# Designing a minibinder for a Bacillota glycosyltransferase

The target is a glycosyltransferase from Bacillota, or possibly one domain of it.

Target sequence: MDYALYFGRFSEEKGIGTLIKVCKELPDAQFIFAGTGPLEDTINGVSNIKNVEFQRGEALEKLIREARFSIYPSEWYENCPFSVMESQMYGTPVLGAEIGGIPELIQVGKTGELFESGNAEDLKRKVQKLWGDKKLCEQYSKNCKDISFDTIDEYYEKIMKIYRGEA

Starting minibinder: MSERLEDAYRAVRIMLGNVARTKDAKLYKRFEKKIDQALKTAEEEGYSDDEAADLVFEAIEEVYEKEIKPR

Folding the sequences together gives this model.
């Protein structure tokens, strides 16, 4: 819980440029980026971002479980954001961009927060909120861990949208 | 690995992980077995990554519709 996590492709459409800008403005916050992509060199130049490269399986699971919160800063429409579902399944709250299918997966004030997609100032405020309040993130984590069959139904519906035609 | 097969693996991880959190060990084992059978069939039949993904999604759908949705 001593870092915020981004995991996924390091590309402009995932909002990494906006996220990097915010990381530079918050030097006391710690970030881990897990992935690969065109913006890798830019990420490697930022002192409070640790690039752990592409991760999968148990290594990725551990990174997600141990994060204070994860950030999903997408700037393109995504119908089924797997990373948001994965983070919550492992008990880590999500700070998500308000675009595509992201808002319906996050219970604001219970399992995470939303920010205006592409808005660096709004992203910064929300990162500061979660980074500055570890107990809030712990409560959000507890809420993410409370699962029911209704929650499984919600994840199933999102997953099956991909199967049925979102290739 | 194709993007569709990667999505199928992520879907399995999400669904099995959430079923595990319900602590229904019998359901978890049946789900896991169904997925393993689909992957084994795809390998033995020489299916492409996309065809293997379809089998995995079909297995998820079958277990959900028959065993999770009715609950």
């Amino acid at each position: 819980m001593d870092y915020a996590l981004y995991f996924g492709r390091f590309s402009e459409e995932k909002g990494i440029g906006t996220l990097i800008k915010v990381c530079k403005e918050l030097p006391d916050a710690q970030f881990i980026f897990a992935g690969t992509g065109p913006l890798e060199d830019t990420i490697n130049g930022v002192s409070n971002i640790k690039n752990v490269e592409f991760q999968r399986g148990e290594a990725l699971e551990k990174l997600i479980r141990e994060a204070r919160f994860s950030i999903y800063p997408s700037e393109w429409y995504e119908n089924c954001p797997f990373s948001v579902m994965e983070s919550q399944m492992y008990g880590t709250p999500v700070l998500g961009a308000e675009i595509g299918g992201i808002p319906e997966l996050i219970q604001v004030g219970k399992t995470g927060e939303l920010f205006e997609s592409g808005n660096a100032e709004d992203l910064k405020r929300k990162v500061q909120k979660l980074w500055g309040d570890k107990k809030l993130c712990e409560q959000y984590s507890k809420n993410c861990k409370d699962i029911s069959f209704d929650t499984i139904d919600e994840y199933y519906e999102k997953i099956m949208k991909i199967y049925r035609g979102e290739a | 690995m194709s993007e569709r097969l990667e999505d199928a693996y992520r879907a399995v991880r999400i669904m099995l992980g959430n079923v595990a959190r319900t602590k229904d060990a019998k359901l978890y084992k049946r789900f896991e077995k169904k997925i393993d059978q689909a992957l084994k069939t795809a390998e033995e039949e020489g299916y492409s990554d996309d065809e293997a993904a379809d089998l995995v999604f079909e297995a998820i759908e079958e277990v959900y519709e028959k065993e999770i949705k009715p609950r």

The structures here are computed rather than measured, so every effect on binding is a prediction too.

## A11W + R21A + Y64M

With A11W + R21A + Y64M, the binder is predicted to bind much more weakly than the starting design, which remains the baseline. Originally, Ala11 sits against target Ile159, Arg21 hydrogen-bonds to the target backbone, and Tyr64 hydrogen-bonds to target Asp153. Tryptophan may crowd a small space, and neither alanine nor methionine can donate those bonds. The variant cannot be placed reliably on the target, however, so the cause is uncertain.

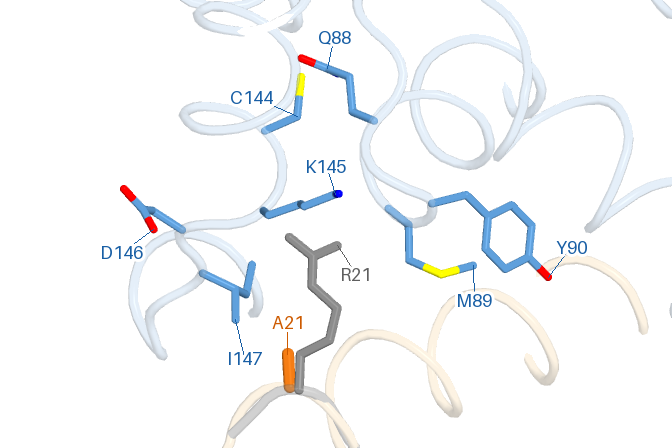
R21A overlaid on the baseline pose, with the old side chain gray, the new one orange, and target residues including Met89, Cys144 and Lys145 blue. Here and below, any dashes link polar atoms that lie close in one sampled model; some don't hold up in repeat predictions, and the text doesn't count them.

## R4K + G17Y + N18A

Predicted binding is weaker for R4K + G17Y + N18A, and the baseline stands. All three substitutions lie in helix 1. Lys4 loses arginine's hydrogen bond to the backbone of target Tyr163. Tyr17 leans on target Met89, while the shortened Ala18 no longer reaches that residue or target Ile147. The binder also shifts, and its Arg10 loses a salt bridge to target Glu86. These losses may outweigh the new tyrosine contact.

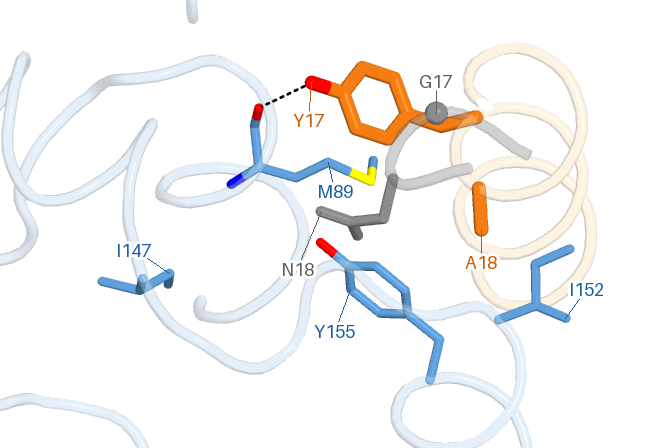
N18A and G17Y beside target Met89, Ile147, Ile152 and Tyr155.

## D7N + R21K

The D7N + R21K design is predicted to bind more tightly and becomes the baseline. In helix 1, Asn7 keeps aspartate's contact with target Phe82, and a neutral amide may suit that aromatic neighbor better than a negative charge. Lys21 retains hydrogen bonds to the backbone of target Met89 and Cys144 but loses touch with Lys145. No new contact explains the gain, and neither substitution can be credited alone.

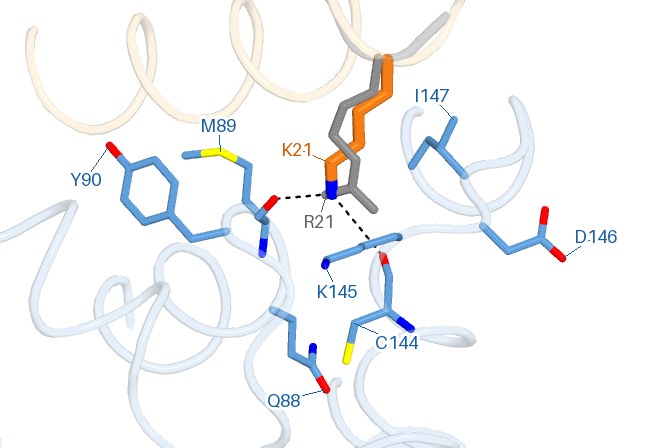
R21K near target Met89, Cys144, Lys145 and Ile147.

## G17A + R30E

G17A + R30E is predicted to bind much more weakly and is dropped. Gly17 in helix 1 only grazes target Met89, and Arg30 in helix 2 has no consistent target contact. The added methyl group or the charge reversal might disturb the binder's own fold, but there is no dependable model of the complex to explain the result.

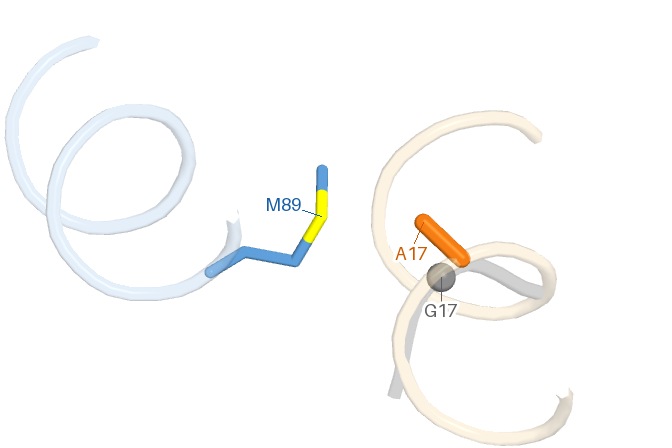
G17A overlaid on the baseline pose beside target Met89.

## T22S + K34L + E67F

Much weaker binding is predicted for T22S + K34L + E67F, leaving the baseline unchanged. Ser22 touches target Phe149 as threonine does, while positions 34 and 67, in helices 2 and 3, stay out of the interface. Binder Met15 gains contact with target Ile152, but binder Asn18 and Lys21 lose target Ile147. Replacing charged residues with hydrophobic ones that find no partner on the target may be costly, though the contacts hardly explain so large a drop.

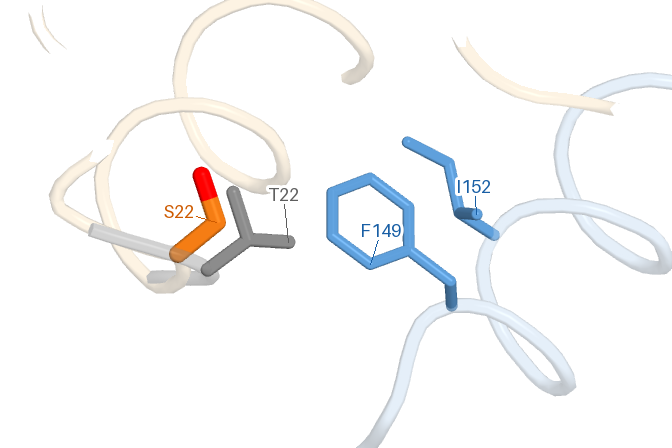
T22S beside target Phe149 and Ile152.

## N18L + T22S + E45L

N18L + T22S + E45L is predicted to bind more tightly, and all three substitutions carry forward. Leu18 keeps asparagine's contacts with target Ile152 and Tyr155 while losing Ile147. Ser22 stays on target Phe149, and position 45 in helix 2 remains outside the interface.

Nearby, binder Met15 picks up target Ile152, binder Arg13 meets target Tyr90, and binder Lys21 trades its hydrogen bonds to the target backbone for contact with Phe149. Leucine plausibly suits this hydrophobic patch better than asparagine, although its effect is not isolated.

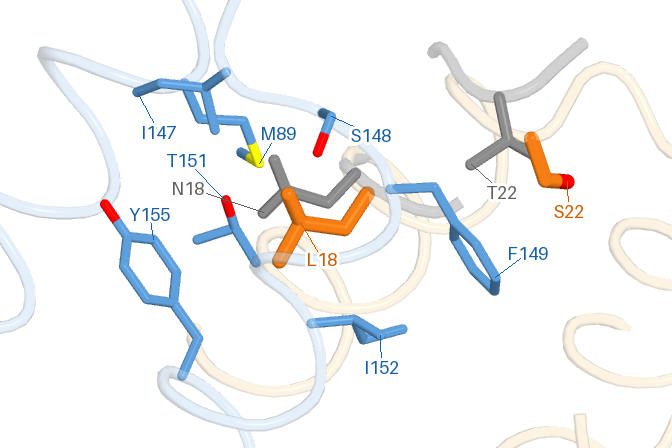
N18L and T22S among target Ile147, Phe149, Ile152 and Tyr155.

## E61Q + I68W

The binder carrying E61Q + I68W is predicted to bind much more weakly and is set aside. In the baseline's helix 3, Glu61 rests on target Met160 and forms a salt bridge with Arg164, while Ile68 fits against target Phe149 and Ile152. Glutamine lacks the charge for that bridge, and tryptophan may be too bulky. Both explanations are inferences, since the variant finds no convincing position on the target.

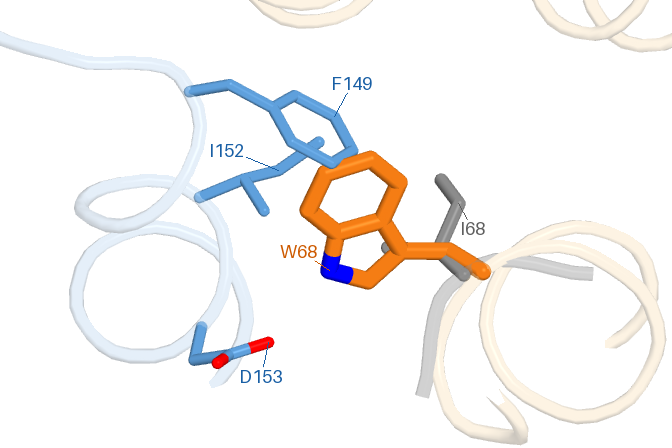
I68W overlaid on the baseline pose near target Phe149, Ile152 and Asp153.

## R4K + E65W

For R4K + E65W, the prediction is much weaker binding, so neither is kept. Lys4 preserves contact with target Tyr163. In helix 3, where Glu65 only brushes target Tyr156, Trp65 lies against it and forms a hydrogen bond. Binder Asp54 also gains a hydrogen bond to target Tyr163. The contacts do not explain this loss, a reminder that added interactions need not improve a design.

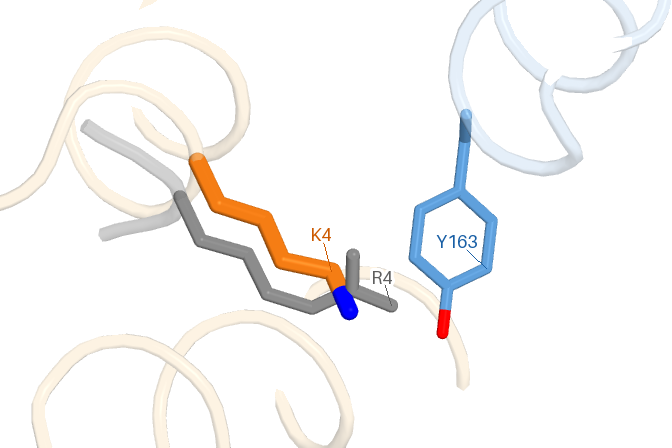
R4K beside target Tyr163.

## N7I + F57A + E61G

N7I + F57A + E61G is predicted to bind much more weakly, and the baseline holds. Ile7 reaches target Tyr163 as well as Phe82, but helix 3 gives up considerable bulk. Ala57 offers target Tyr163 just a methyl group in place of a ring, and Gly61 loses both the contact with target Met160 and the salt bridge to Arg164. Glycine also tends to loosen helices, which may add to the cost.

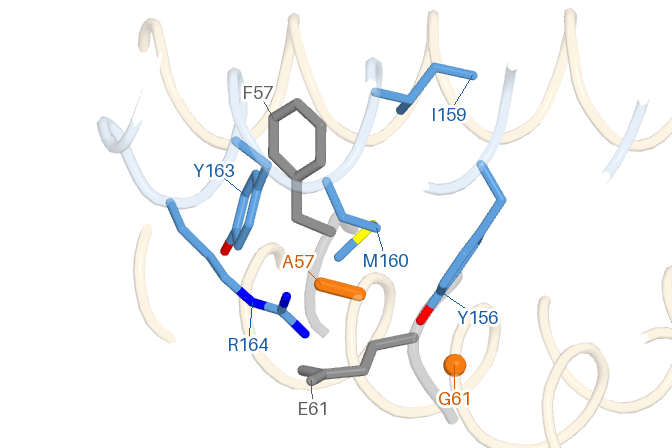
F57A and E61G near target Tyr156, Met160, Tyr163 and Arg164.

## A11L + R13P + Y64F

Combining A11L + R13P + Y64F gives much weaker predicted binding, and the design is discarded. Its placement is unreliable, so the clues come from the baseline. Leucine at position 11, like tryptophan earlier, may crowd target Ile159. Proline cannot make Arg13's salt bridge to target Glu86 and may kink helix 1. Phenylalanine lacks the hydroxyl that lets Tyr64 hydrogen-bond to target Asp153.

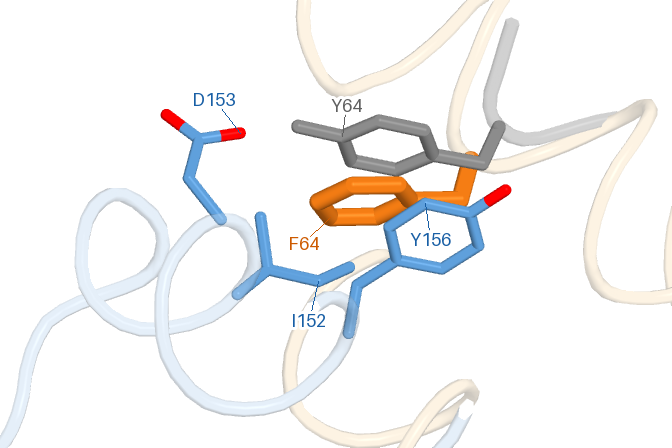
Y64F overlaid on the baseline pose beside target Ile152, Asp153 and Tyr156.

## L18A + K21R

With L18A + K21R, the binder is predicted to bind much more weakly, so Leu18 and Lys21 stay. Arg21 hydrogen-bonds to the backbone of target Gln88, Met89 and Cys144 but gives up lysine's contacts with Ile147 and Phe149. Ala18 gains target Met89 and loses Tyr155, and binder Arg10 loses its salt bridge to target Glu86. The new hydrogen bonds apparently do not repay the lost packing and charge pairing.

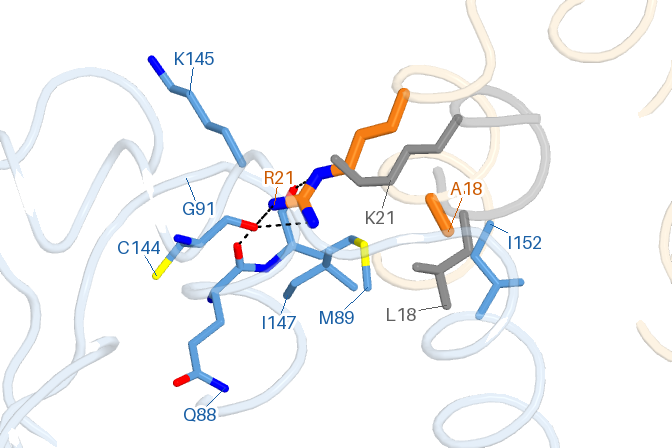
K21R and L18A near target Gln88, Met89, Cys144 and Ile152.

## M15V + L18V + S22F

M15V + L18V + S22F is predicted to bind much more weakly and goes no further. In the baseline, Met15 and Leu18 together cover target Ile152, Tyr155, Tyr156 and Ile159, and Ser22 meets target Phe149. Valine is shorter and less comfortable in a helix than the residues it replaces, while phenylalanine may overfill position 22. Without a trustworthy pose, these remain possibilities.

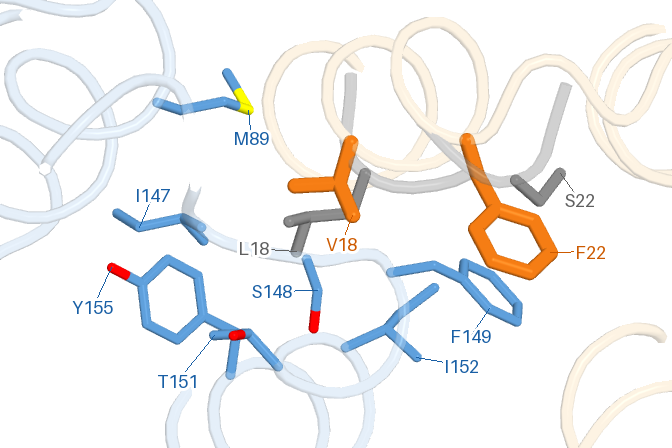
L18V and S22F overlaid on the baseline pose near target Phe149, Ile152 and Tyr155.

## A20K + P70N

Tighter binding is predicted for A20K + P70N, making it the new baseline. Neither position, in helix 1 and the terminal loop respectively, makes lasting contact with the target before or after. The gains appear elsewhere: binder Arg71 forms salt bridges with target Asp150 and Asp153, and binder Glu65 hydrogen-bonds to target Tyr156. Removing the rigid proline may free the tail to reach this acidic patch, though Lys20 could also contribute.

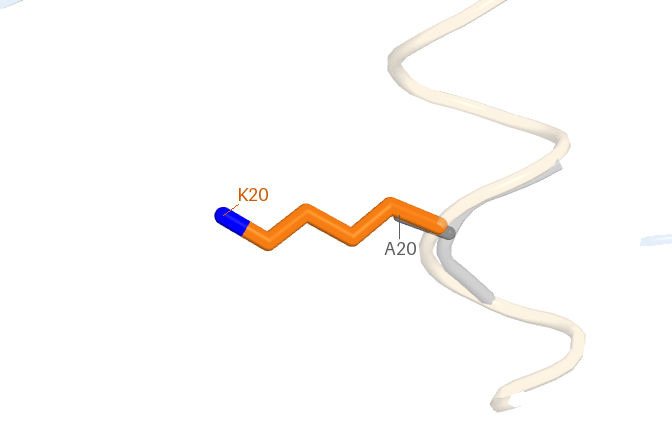
A20K, with no target residue near enough to be shown.

## I14R + E65D

The I14R + E65D design is predicted to bind much more weakly and is not retained. In the baseline, Ile14 nestles among target Phe82, Met85, Glu86, Met89, Tyr155 and Ile159. A long, charged arginine probably fits this largely hydrophobic site poorly, and the shorter Asp65 may not reach target Tyr156. The modeled complex is too uncertain to confirm either idea.

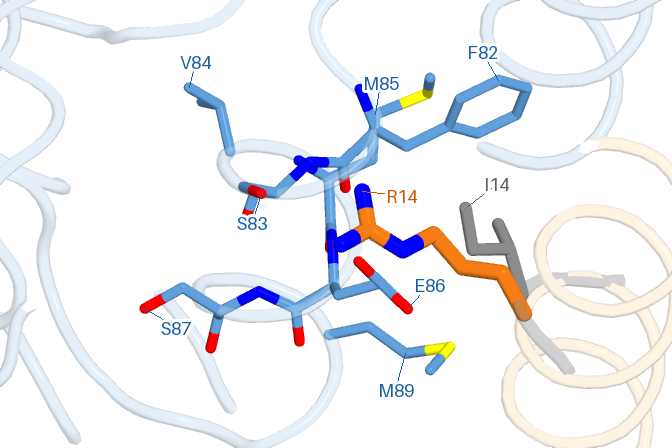
I14R overlaid on the baseline pose among target Phe82, Met85, Glu86 and Met89.

## R10Q + F57Q

R10Q + F57Q makes predicted binding much weaker, so the baseline stays. Gln10 still touches target Phe82 and hydrogen-bonds to Ser83, but loses the salt bridge to Glu86. Gln57 keeps target Tyr163 and loses Ile159. Contacts around target Tyr163 also rearrange, with binder Arg4 letting go as Asn7, Ala8 and Ala11 engage. The missing charge and the missing aromatic ring may both matter.

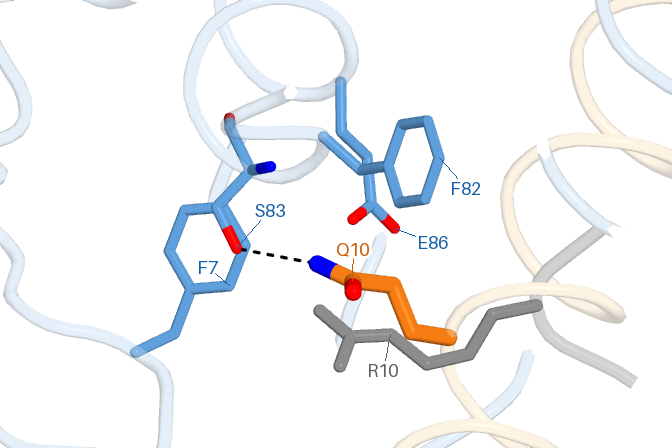
R10Q beside target Phe82, Ser83 and Glu86.

## R10Q + R71M

R10Q + R71M is predicted to bind more weakly, and neither substitution is adopted. Gln10 again lacks the bridge to target Glu86. Met71 stays against target Phe149 but cannot pair with Asp150 or Asp153. Both positions keep their packing partners, which suggests that the arginines' charge is useful, although neither is tested alone.

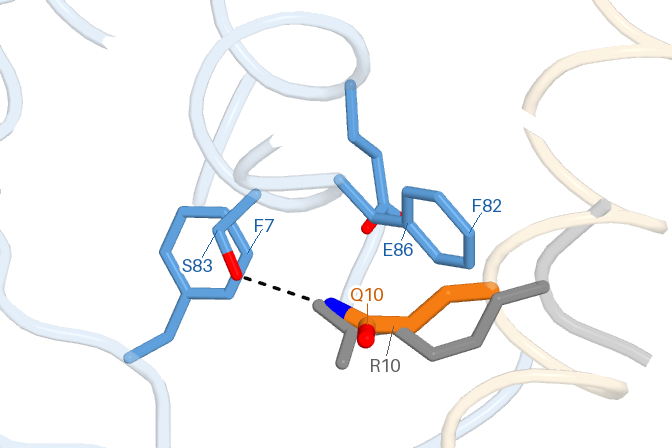
R10Q with target Phe7, Phe82, Ser83 and Glu86.

## I14P + I60V + E61R

Weaker binding is predicted for I14P + I60V + E61R, and the baseline is kept. Of isoleucine's partners on the target, Pro14 retains only Met85 and Tyr155, and it may distort helix 1. Val60 still meets target Tyr156, while Arg61 puts a positive charge beside target Arg164, replacing a salt bridge with likely repulsion. The whole binder shifts, making individual effects hard to separate.

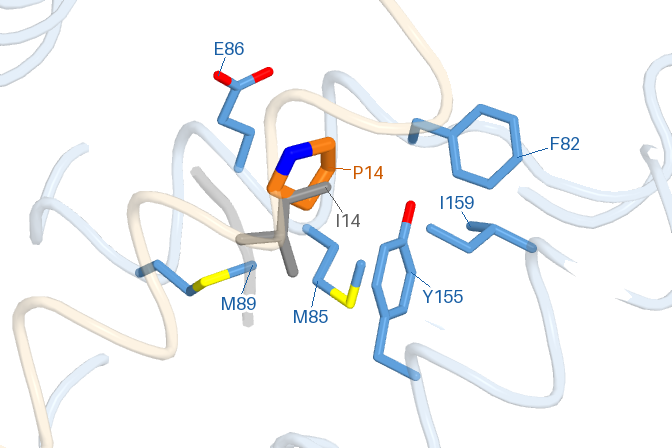
I14P among target Phe82, Met85, Tyr155 and Ile159.

## D7N + N18L + A20K + R21K + T22S + E45L + P70N

The best design carries these accumulated substitutions. It is predicted to bind much more tightly than the starting minibinder, with a confidently modeled interface.

Final minibinder: MSERLENAYRAVRIMLGLVKKSKDAKLYKRFEKKIDQALKTAEELGYSDDEAADLVFEAIEEVYEKEIKNR

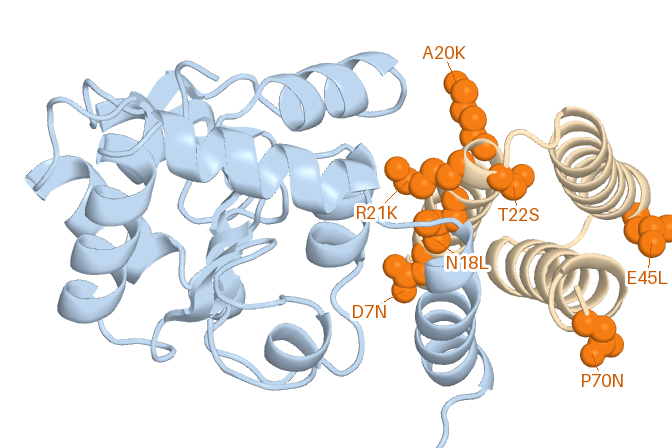
The whole final complex, with the target pale blue, the binder pale orange and side chains that differ from the start as orange spheres.

## What this target wants from a binder

The predictions favor a hydrophobic face built from helices 1 and 3, though substitutions made in groups leave each position's role an inference. At the center, binder Ile14, Met15 and Leu18 cover a target surface that includes Phe82, Met85, Ile152, Tyr155 and Ile159. From helix 3, Phe57, Ile60, Tyr64 and Ile68 extend the packing across target Tyr163, Tyr156 and Phe149. Small side chains appear to suit binder positions 11 and 22.

Around that face, the favored designs pair charges: binder Arg10 and Arg13 with target Glu86, binder Glu61 with target Arg164, and binder Arg71 with target Asp150 and Asp153. The binder's Arg4, Tyr64 and Glu65 add hydrogen bonds, its neutral Asn7 sits by target Phe82, and its Lys21 both packs against the target and bonds to the backbone there.

The predictions argue against crowding the small positions, shortening Leu18, removing the Phe57 ring, putting a charge at position 14, introducing proline into helix 1, or neutralizing or reversing the paired charges. Above all, they favor keeping the hydrophobic center and its surrounding salt bridges intact together.